# Reading side-chain swaps in a minibinder for an Acinetobacter DUF4468 protein

The target, a DUF4468 domain-containing protein from Acinetobacter: MKNYLLGLGFILSLTGCAGMPTPTDKPFTEVTQIVELPGQSKDKLFESSKIWMAKNFKSSNDVIQYADKNTGSIIGKGTIQYPCKGFMDCSAFGKDYIGFTLKIDTKDNKARISFADLTWKSMPSVNAGVVNRGGEFPLRTVQMQAQVKEKLDSIIEQYKSDVVKQQSDNW

The starting design, a 64-residue minibinder: SEFERKFGKVKKKHEKRLQKTIKENPGDGLKIFNAIAFFMKQFEQAVFVLPEEDLKRKAKEENQ

The site combines a helical patch of the target (F87, M88, S91, A92, F93), a stretch of strands and loops from W120 to T141, and a loop around P21. The binder meets it mainly through helix 2. All structures and binding outcomes here are computed predictions, not measurements.

Each variant is made from the best design so far and compared with it. Swaps always name binder residues.

## 1. F38→M

Does F38→M improve predicted binding over the starting design?

Result: No, predicted binding declines.

On helix 2, the binder's F38 lies against target residues S125, V126, N127, V130 and N132. With methionine, the binder cannot be placed reliably. Methionine is also hydrophobic, but its flexible chain probably covers this surface less well than a flat, rigid ring.

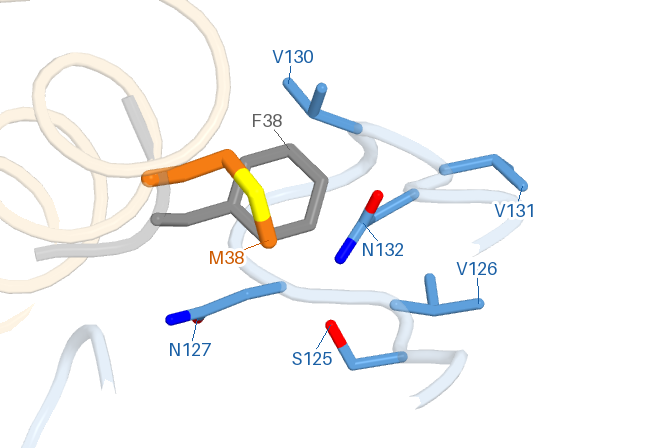
F38→M beside target residues S125, V126, N127, V130 and N132, with the old side chain gray, the new one orange and the target's residues blue. Each close-up shows one of several predicted models, with close polar atoms joined by dashes; only those that persist from model to model count as bonds in the text.

## 2. L18→V/K41→L

Is L18→V/K41→L bad news for binding?

Result: Yes, binding is predicted to suffer.

The binder's L18, on helix 1, touches target I11. Its K41, on helix 2, forms a salt bridge with target D96 and hydrogen bonds to target S122 and the M123 backbone. The variant has no dependable bound structure. Leucine cannot make lysine's polar bonds, a plausible cause, though the effects of the two swaps cannot be separated.

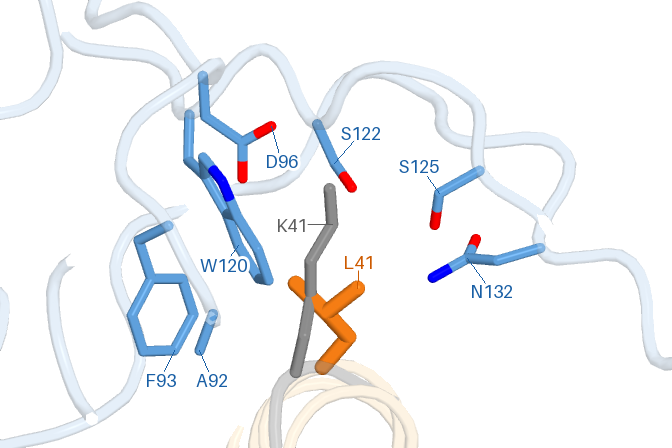
K41→L, overlaid on the earlier design's pose, near target residues F93, D96, W120 and S122.

## 3. Q19→L

Does Q19→L leave binding better or worse?

Result: Neither; predicted binding looks about equal.

The binder's Q19, on helix 1, only grazes target L8, and leucine just brushes target L8 and I11. Such light contact probably gives a hydrophobic side chain little to gain. The starting design stays.

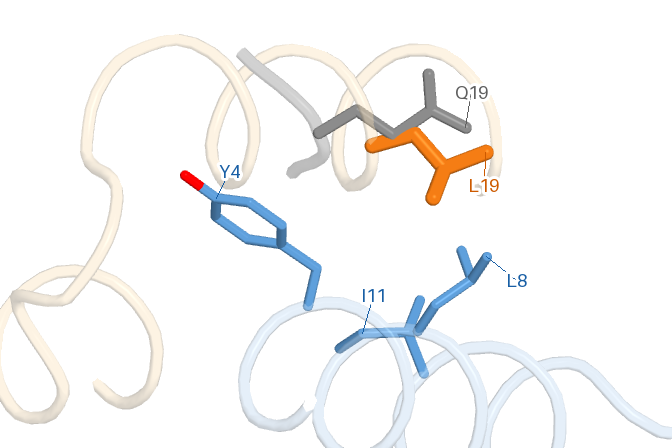
Q19→L near target residues Y4, L8 and I11.

## 4. A37→L

Is A37→L expected to increase affinity?

Result: No; a decrease is expected.

The methyl group of the binder's A37 sits against target S91 and A92, where helix 2 meets the helical patch. With leucine, no convincing complex emerges. The helices likely approach too closely here to admit a larger side chain.

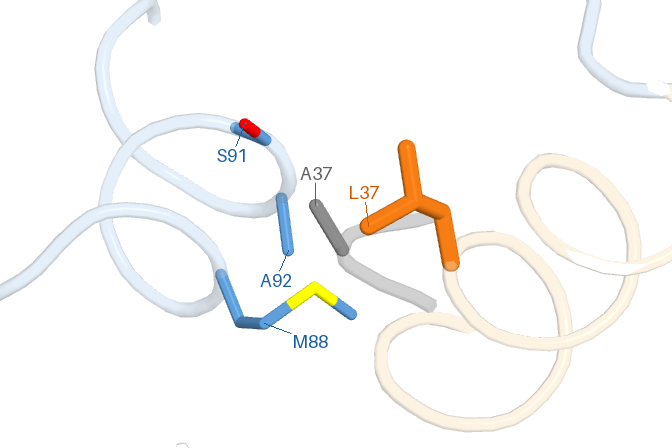
A37→L beside target residues M88, S91 and A92.

## 5. Q45→L

What does Q45→L do to binding?

Result: It weakens predicted binding.

The binder's Q45, on helix 2, rests against target W120 and F137 while hydrogen bonding to target S122 and N132. The variant's placement is uncertain. Leucine could suit the aromatic rings, but it has no amide, so the missing hydrogen bonds are the likely cost.

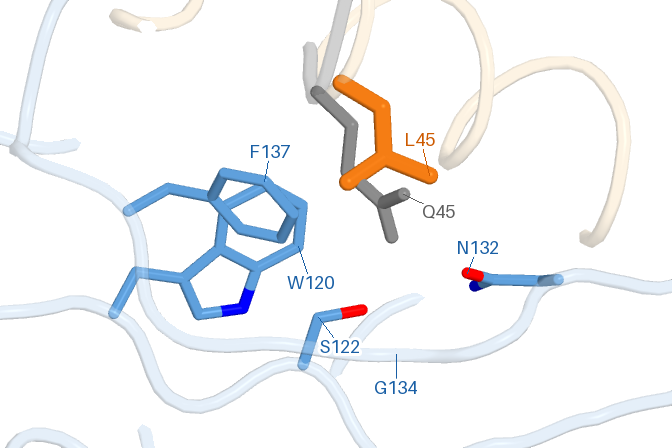
Q45→L among target residues W120, S122, N132 and F137.

## 6. F48→D

Compared with the best design so far, does F48→D improve binding?

Result: Yes, predicted binding improves.

The binder's F48, further along helix 2, contacts target F137 and P138. Aspartate contacts target W120 and F137, and a backbone hydrogen bond forms with target R140. Elsewhere, binder E52 gains a salt bridge with that arginine, binder V47 reaches target T141, and binder E44 trades target P21 for M144.

Removing the bulky ring may let the helix settle more favorably, so the benefit need not come from the new charge. F48→D is carried forward.

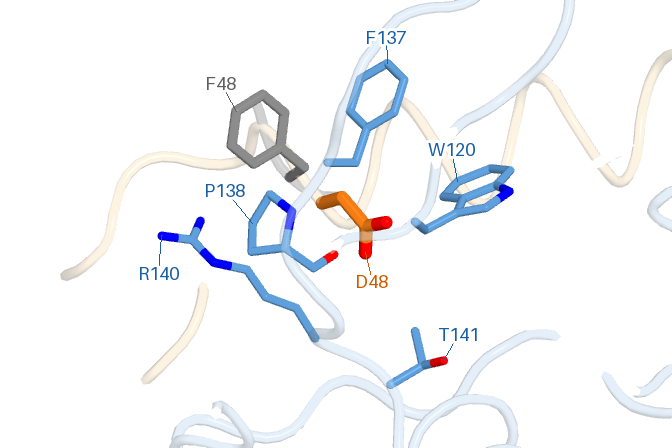
F48→D beside target residues W120, F137, P138 and R140.

## 7. R17→I/P51→L

Does R17→I/P51→L spell trouble for binding?

Result: No, good news: predicted binding rises.

Binder position 17, on helix 1, makes no lasting contact with the target as either residue. Neither does P51 on helix 2, but leucine there reaches target T24, D25 and R140. Binder D48 also gains packing against that arginine as binder L55 loses it, and binder V47 leaves target T141.

Leucine may both add contact and make a more regular helix than proline, but neither swap is tested alone. Both are carried forward.

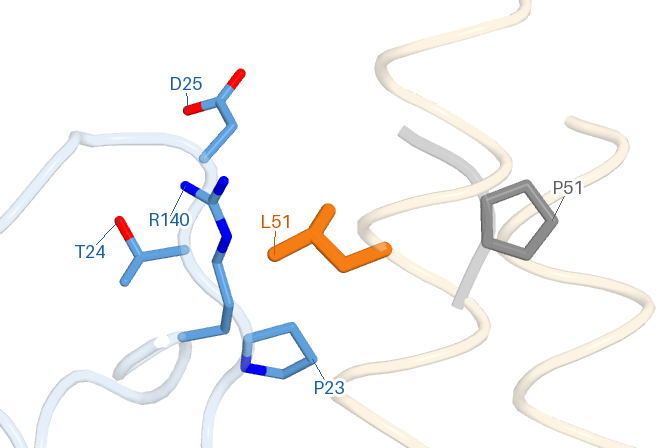
P51→L near target residues P23, T24, D25 and R140.

## 8. F38→P

Is binding better or worse with F38→P?

Result: Far worse, by prediction.

The swap removes the binder's ring from the target surface around V126, N127 and V130, and no reliable binding arrangement is found. Proline also lacks the backbone hydrogen that helical bonding needs, so it probably distorts helix 2 in the middle of the interface.

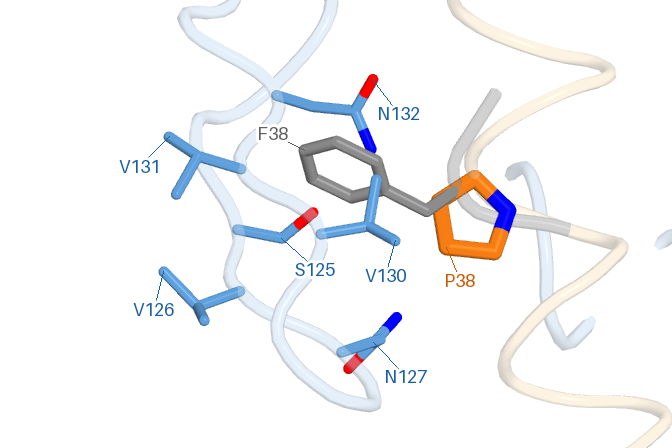
F38→P beside target residues V126, N127, V130 and N132.

## 9. A37→N/D48→W

Should A37→N/D48→W be expected to raise affinity?

Result: No; a large decrease is expected.

Beforehand, binder A37 fits against target S91 and A92, and binder D48 against target F137 and R140. Afterward, the complex is too uncertain to read. Both swaps add bulk where earlier variants favor the smaller residue, so crowding is plausible at either position or both.

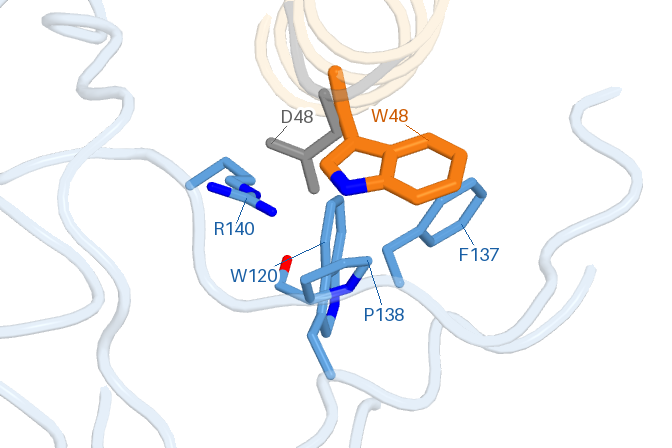
D48→W near target residues W120, F137, P138 and R140.

## 10. F38→Y

How does F38→Y affect binding?

Result: It greatly weakens predicted binding.

Tyrosine adds only a hydroxyl to the binder ring that lies on target S125, V126, N127, V130 and N132, yet the variant has no trustworthy placement. The hydroxyl might be hard to accommodate in this particular design, but the contacts do not explain so large a drop.

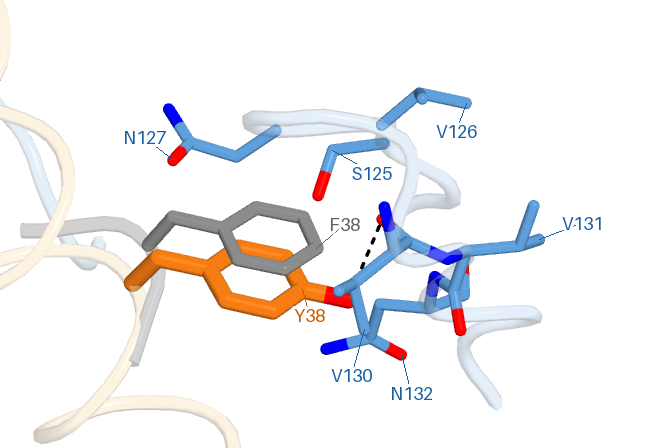
F38→Y beside target residues S125, N127, V130 and N132.

## 11. D48→K

Does the D48→K version bind better than the best design so far?

Result: No, modelled binding declines.

The binder's D48 touches target F137 and R140. Lysine keeps these neighbors and adds target W120, P138 and L139, so wider contact is no guarantee of a better design. Its length may be awkward here, and its positive charge may be unwelcome beside target R140.

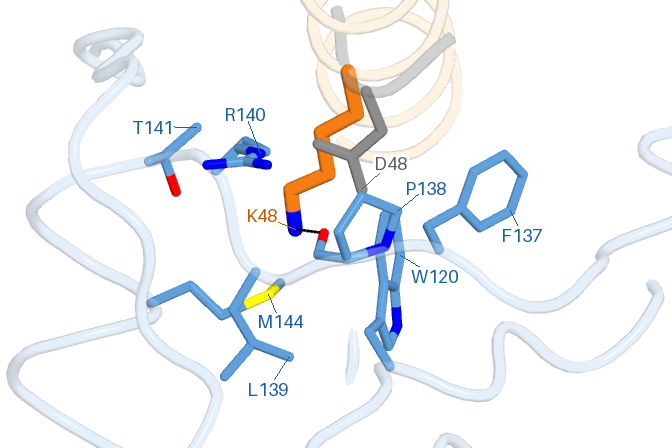
D48→K among target residues W120, F137, P138, L139 and R140.

## 12. K41→F

Is K41→F bad news for binding?

Result: Yes, predicted binding suffers badly.

The binder's K41 runs alongside target F93 and W120, pairs its charge with target D96, and hydrogen bonds to target S122 and the M123 backbone. Phenylalanine gives no credible bound structure. Despite the aromatic neighbors, this spot appears to need a slender side chain with a charged, hydrogen-donating tip.

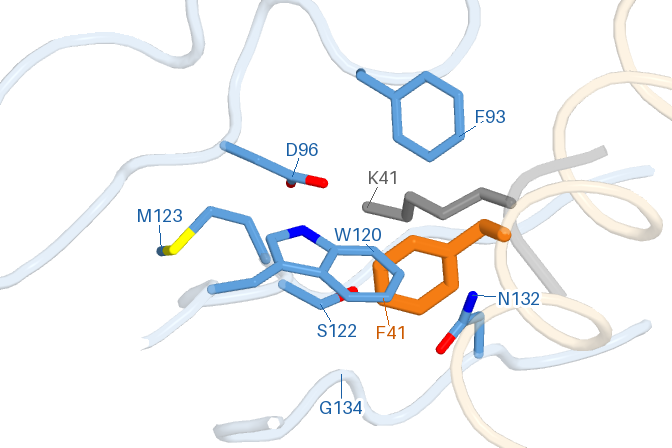
K41→F, overlaid on the earlier design's pose, near target residues F93, D96, W120, S122 and M123.

## 13. D48→A

Does D48→A leave the binder holding the target better or worse?

Result: Better, according to the prediction.

Alanine keeps aspartate's contacts with target F137 and R140 and adds target P138. A negative charge at binder position 48 therefore seems unnecessary. Small size and alanine's strong preference for helices may matter more, which fits the poorer showing of phenylalanine and lysine. D48→A is carried forward.

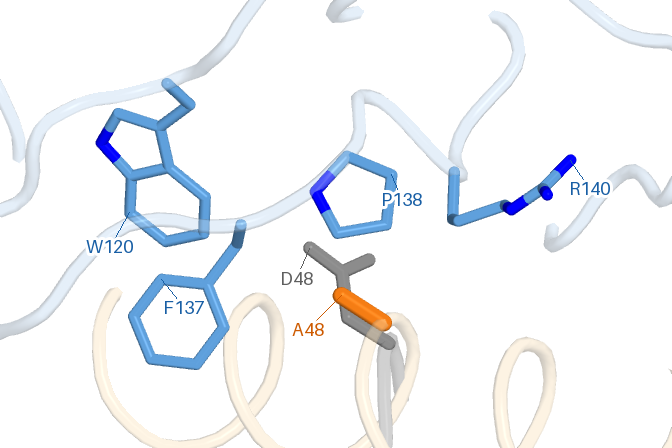
D48→A beside target residues W120, F137, P138 and R140.

## 14. F38→Y

With alanine now at binder position 48, is F38→Y expected to increase affinity?

Result: No; essentially no change is expected.

Tyrosine loses phenylalanine's contact with target S125, keeps the others, and hydrogen bonds to the backbone of target V130 and N132. Binder K23 gains target Y4, while binder M40 loses target A92. These gains and losses may cancel.

The same swap fares far worse in variant 10, and the contacts do not show why a change at position 48 should matter so much. The binder keeps F38.

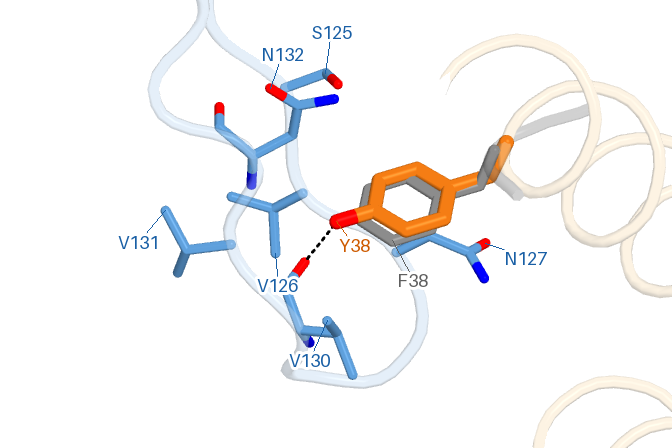
F38→Y near target residues V126, N127, V130 and N132.

## 15. A35→L

What does A35→L do to binding?

Result: It strengthens predicted binding.

The binder's A35, on helix 2, scarcely reaches target N127, whereas leucine rests against both N127 and A128. Binder F7, K41 and V47 gain contact with target M20, A92 and P21, respectively. Meanwhile, binder M40 loses target A92, and binder A48 loses target P138 and R140.

Unlike position 37, this position seems to have spare room that leucine can usefully fill. A35→L is carried forward.

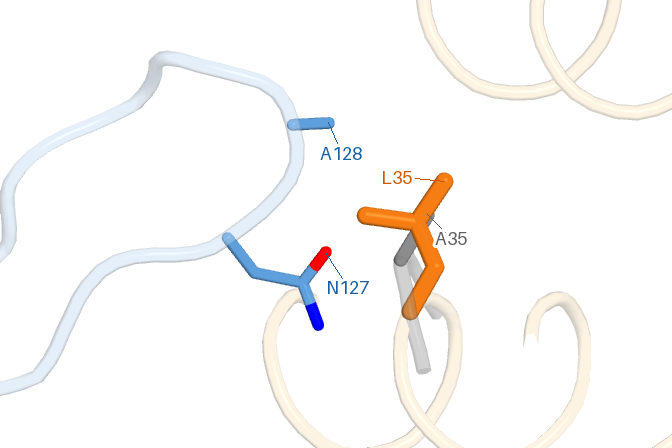
A35→L beside target residues N127 and A128.

## 16. F38→L/E44→F

Does F38→L/E44→F improve on the best design so far?

Result: No, computed binding declines.

Leucine at binder position 38 loses target S125 and V126. On the same helix, binder E44 contacts target F93, W120, T141 and M144. Phenylalanine keeps these and adds target P21 and Q143, but gives up glutamate's hydrogen bond to T141.

Binder I22, I36 and F39 gain contacts, but binder L35 leaves target N127, and binder K41 loses its packing against target D96 and its hydrogen bond to target S122. The added packing probably fails to repay these losses, though neither swap can be blamed alone.

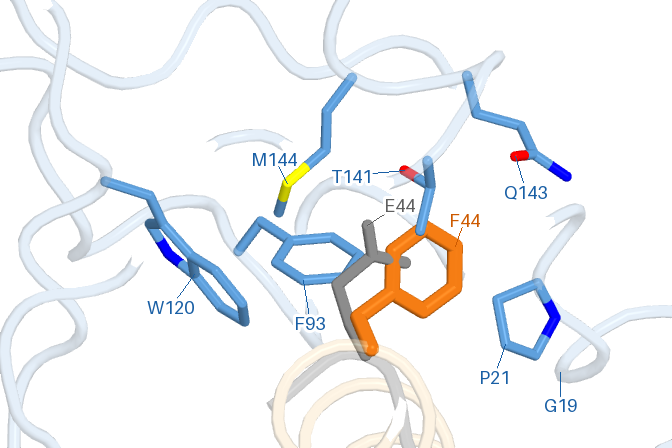
E44→F among target residues P21, F93, W120, T141, Q143 and M144.

## 17. Q42→I

Is binding better or worse after Q42→I?

Result: Neither; modelled binding is about equal.

The binder's Q42, on helix 2, touches target N132 and hydrogen bonds to it; isoleucine keeps only the packing. Binder H14 and A48 gain target V130 and P138, respectively. Binder K41 exchanges packing against target A92 for a hydrogen bond to its backbone, and loses its bond to target S122. The changes appear to balance, and the binder keeps Q42.

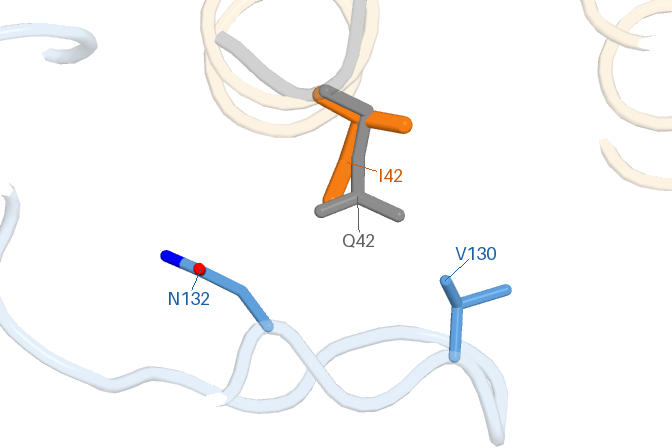
Q42→I near target residues V130 and N132.

## The best design overall

Variant 15 ranks highest, with this sequence: SEFERKFGKVKKKHEKILQKTIKENPGDGLKIFNLIAFFMKQFEQAVAVLLEEDLKRKAKEENQ

It carries R17→I/A35→L/F48→A/P51→L relative to the starting design. It is predicted to bind far better than that design, and its interface is modelled with confidence.

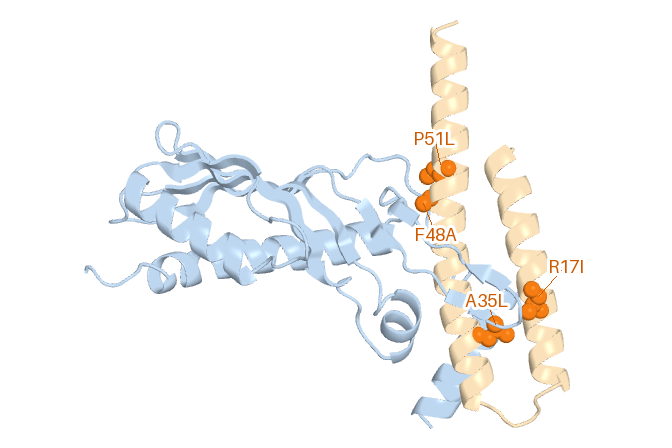
The whole final complex, with the target pale blue, the binder pale orange and the side chains that differ from the start as orange spheres.

## What this target wants from a binder

The predictions favor a helix with a polar center and hydrophobic packing around it. At the center, they favor lysine at binder position 41 for target D96, S122 and M123, and glutamine at 45 for target S122 and N132. Glutamate at 44 bonds to target T141, though its contribution is not isolated. The hydrogen bond from binder Q42 appears dispensable.

For packing, they favor phenylalanine at 38 against the target surface around V126 and V130, with leucine at 35 reaching target N127 and A128. Leucine at 51, beside target T24 and R140, is favored together with isoleucine at 17. Alanine is the best of the residues tried at 37 and 48, where space seems limited.

The predictions argue against bulk at 37 or 48, hydrophobic replacements at 41 or 45, and methionine or proline at 38. Tyrosine at 38 is at best neutral, and can be very costly depending on the rest of the design.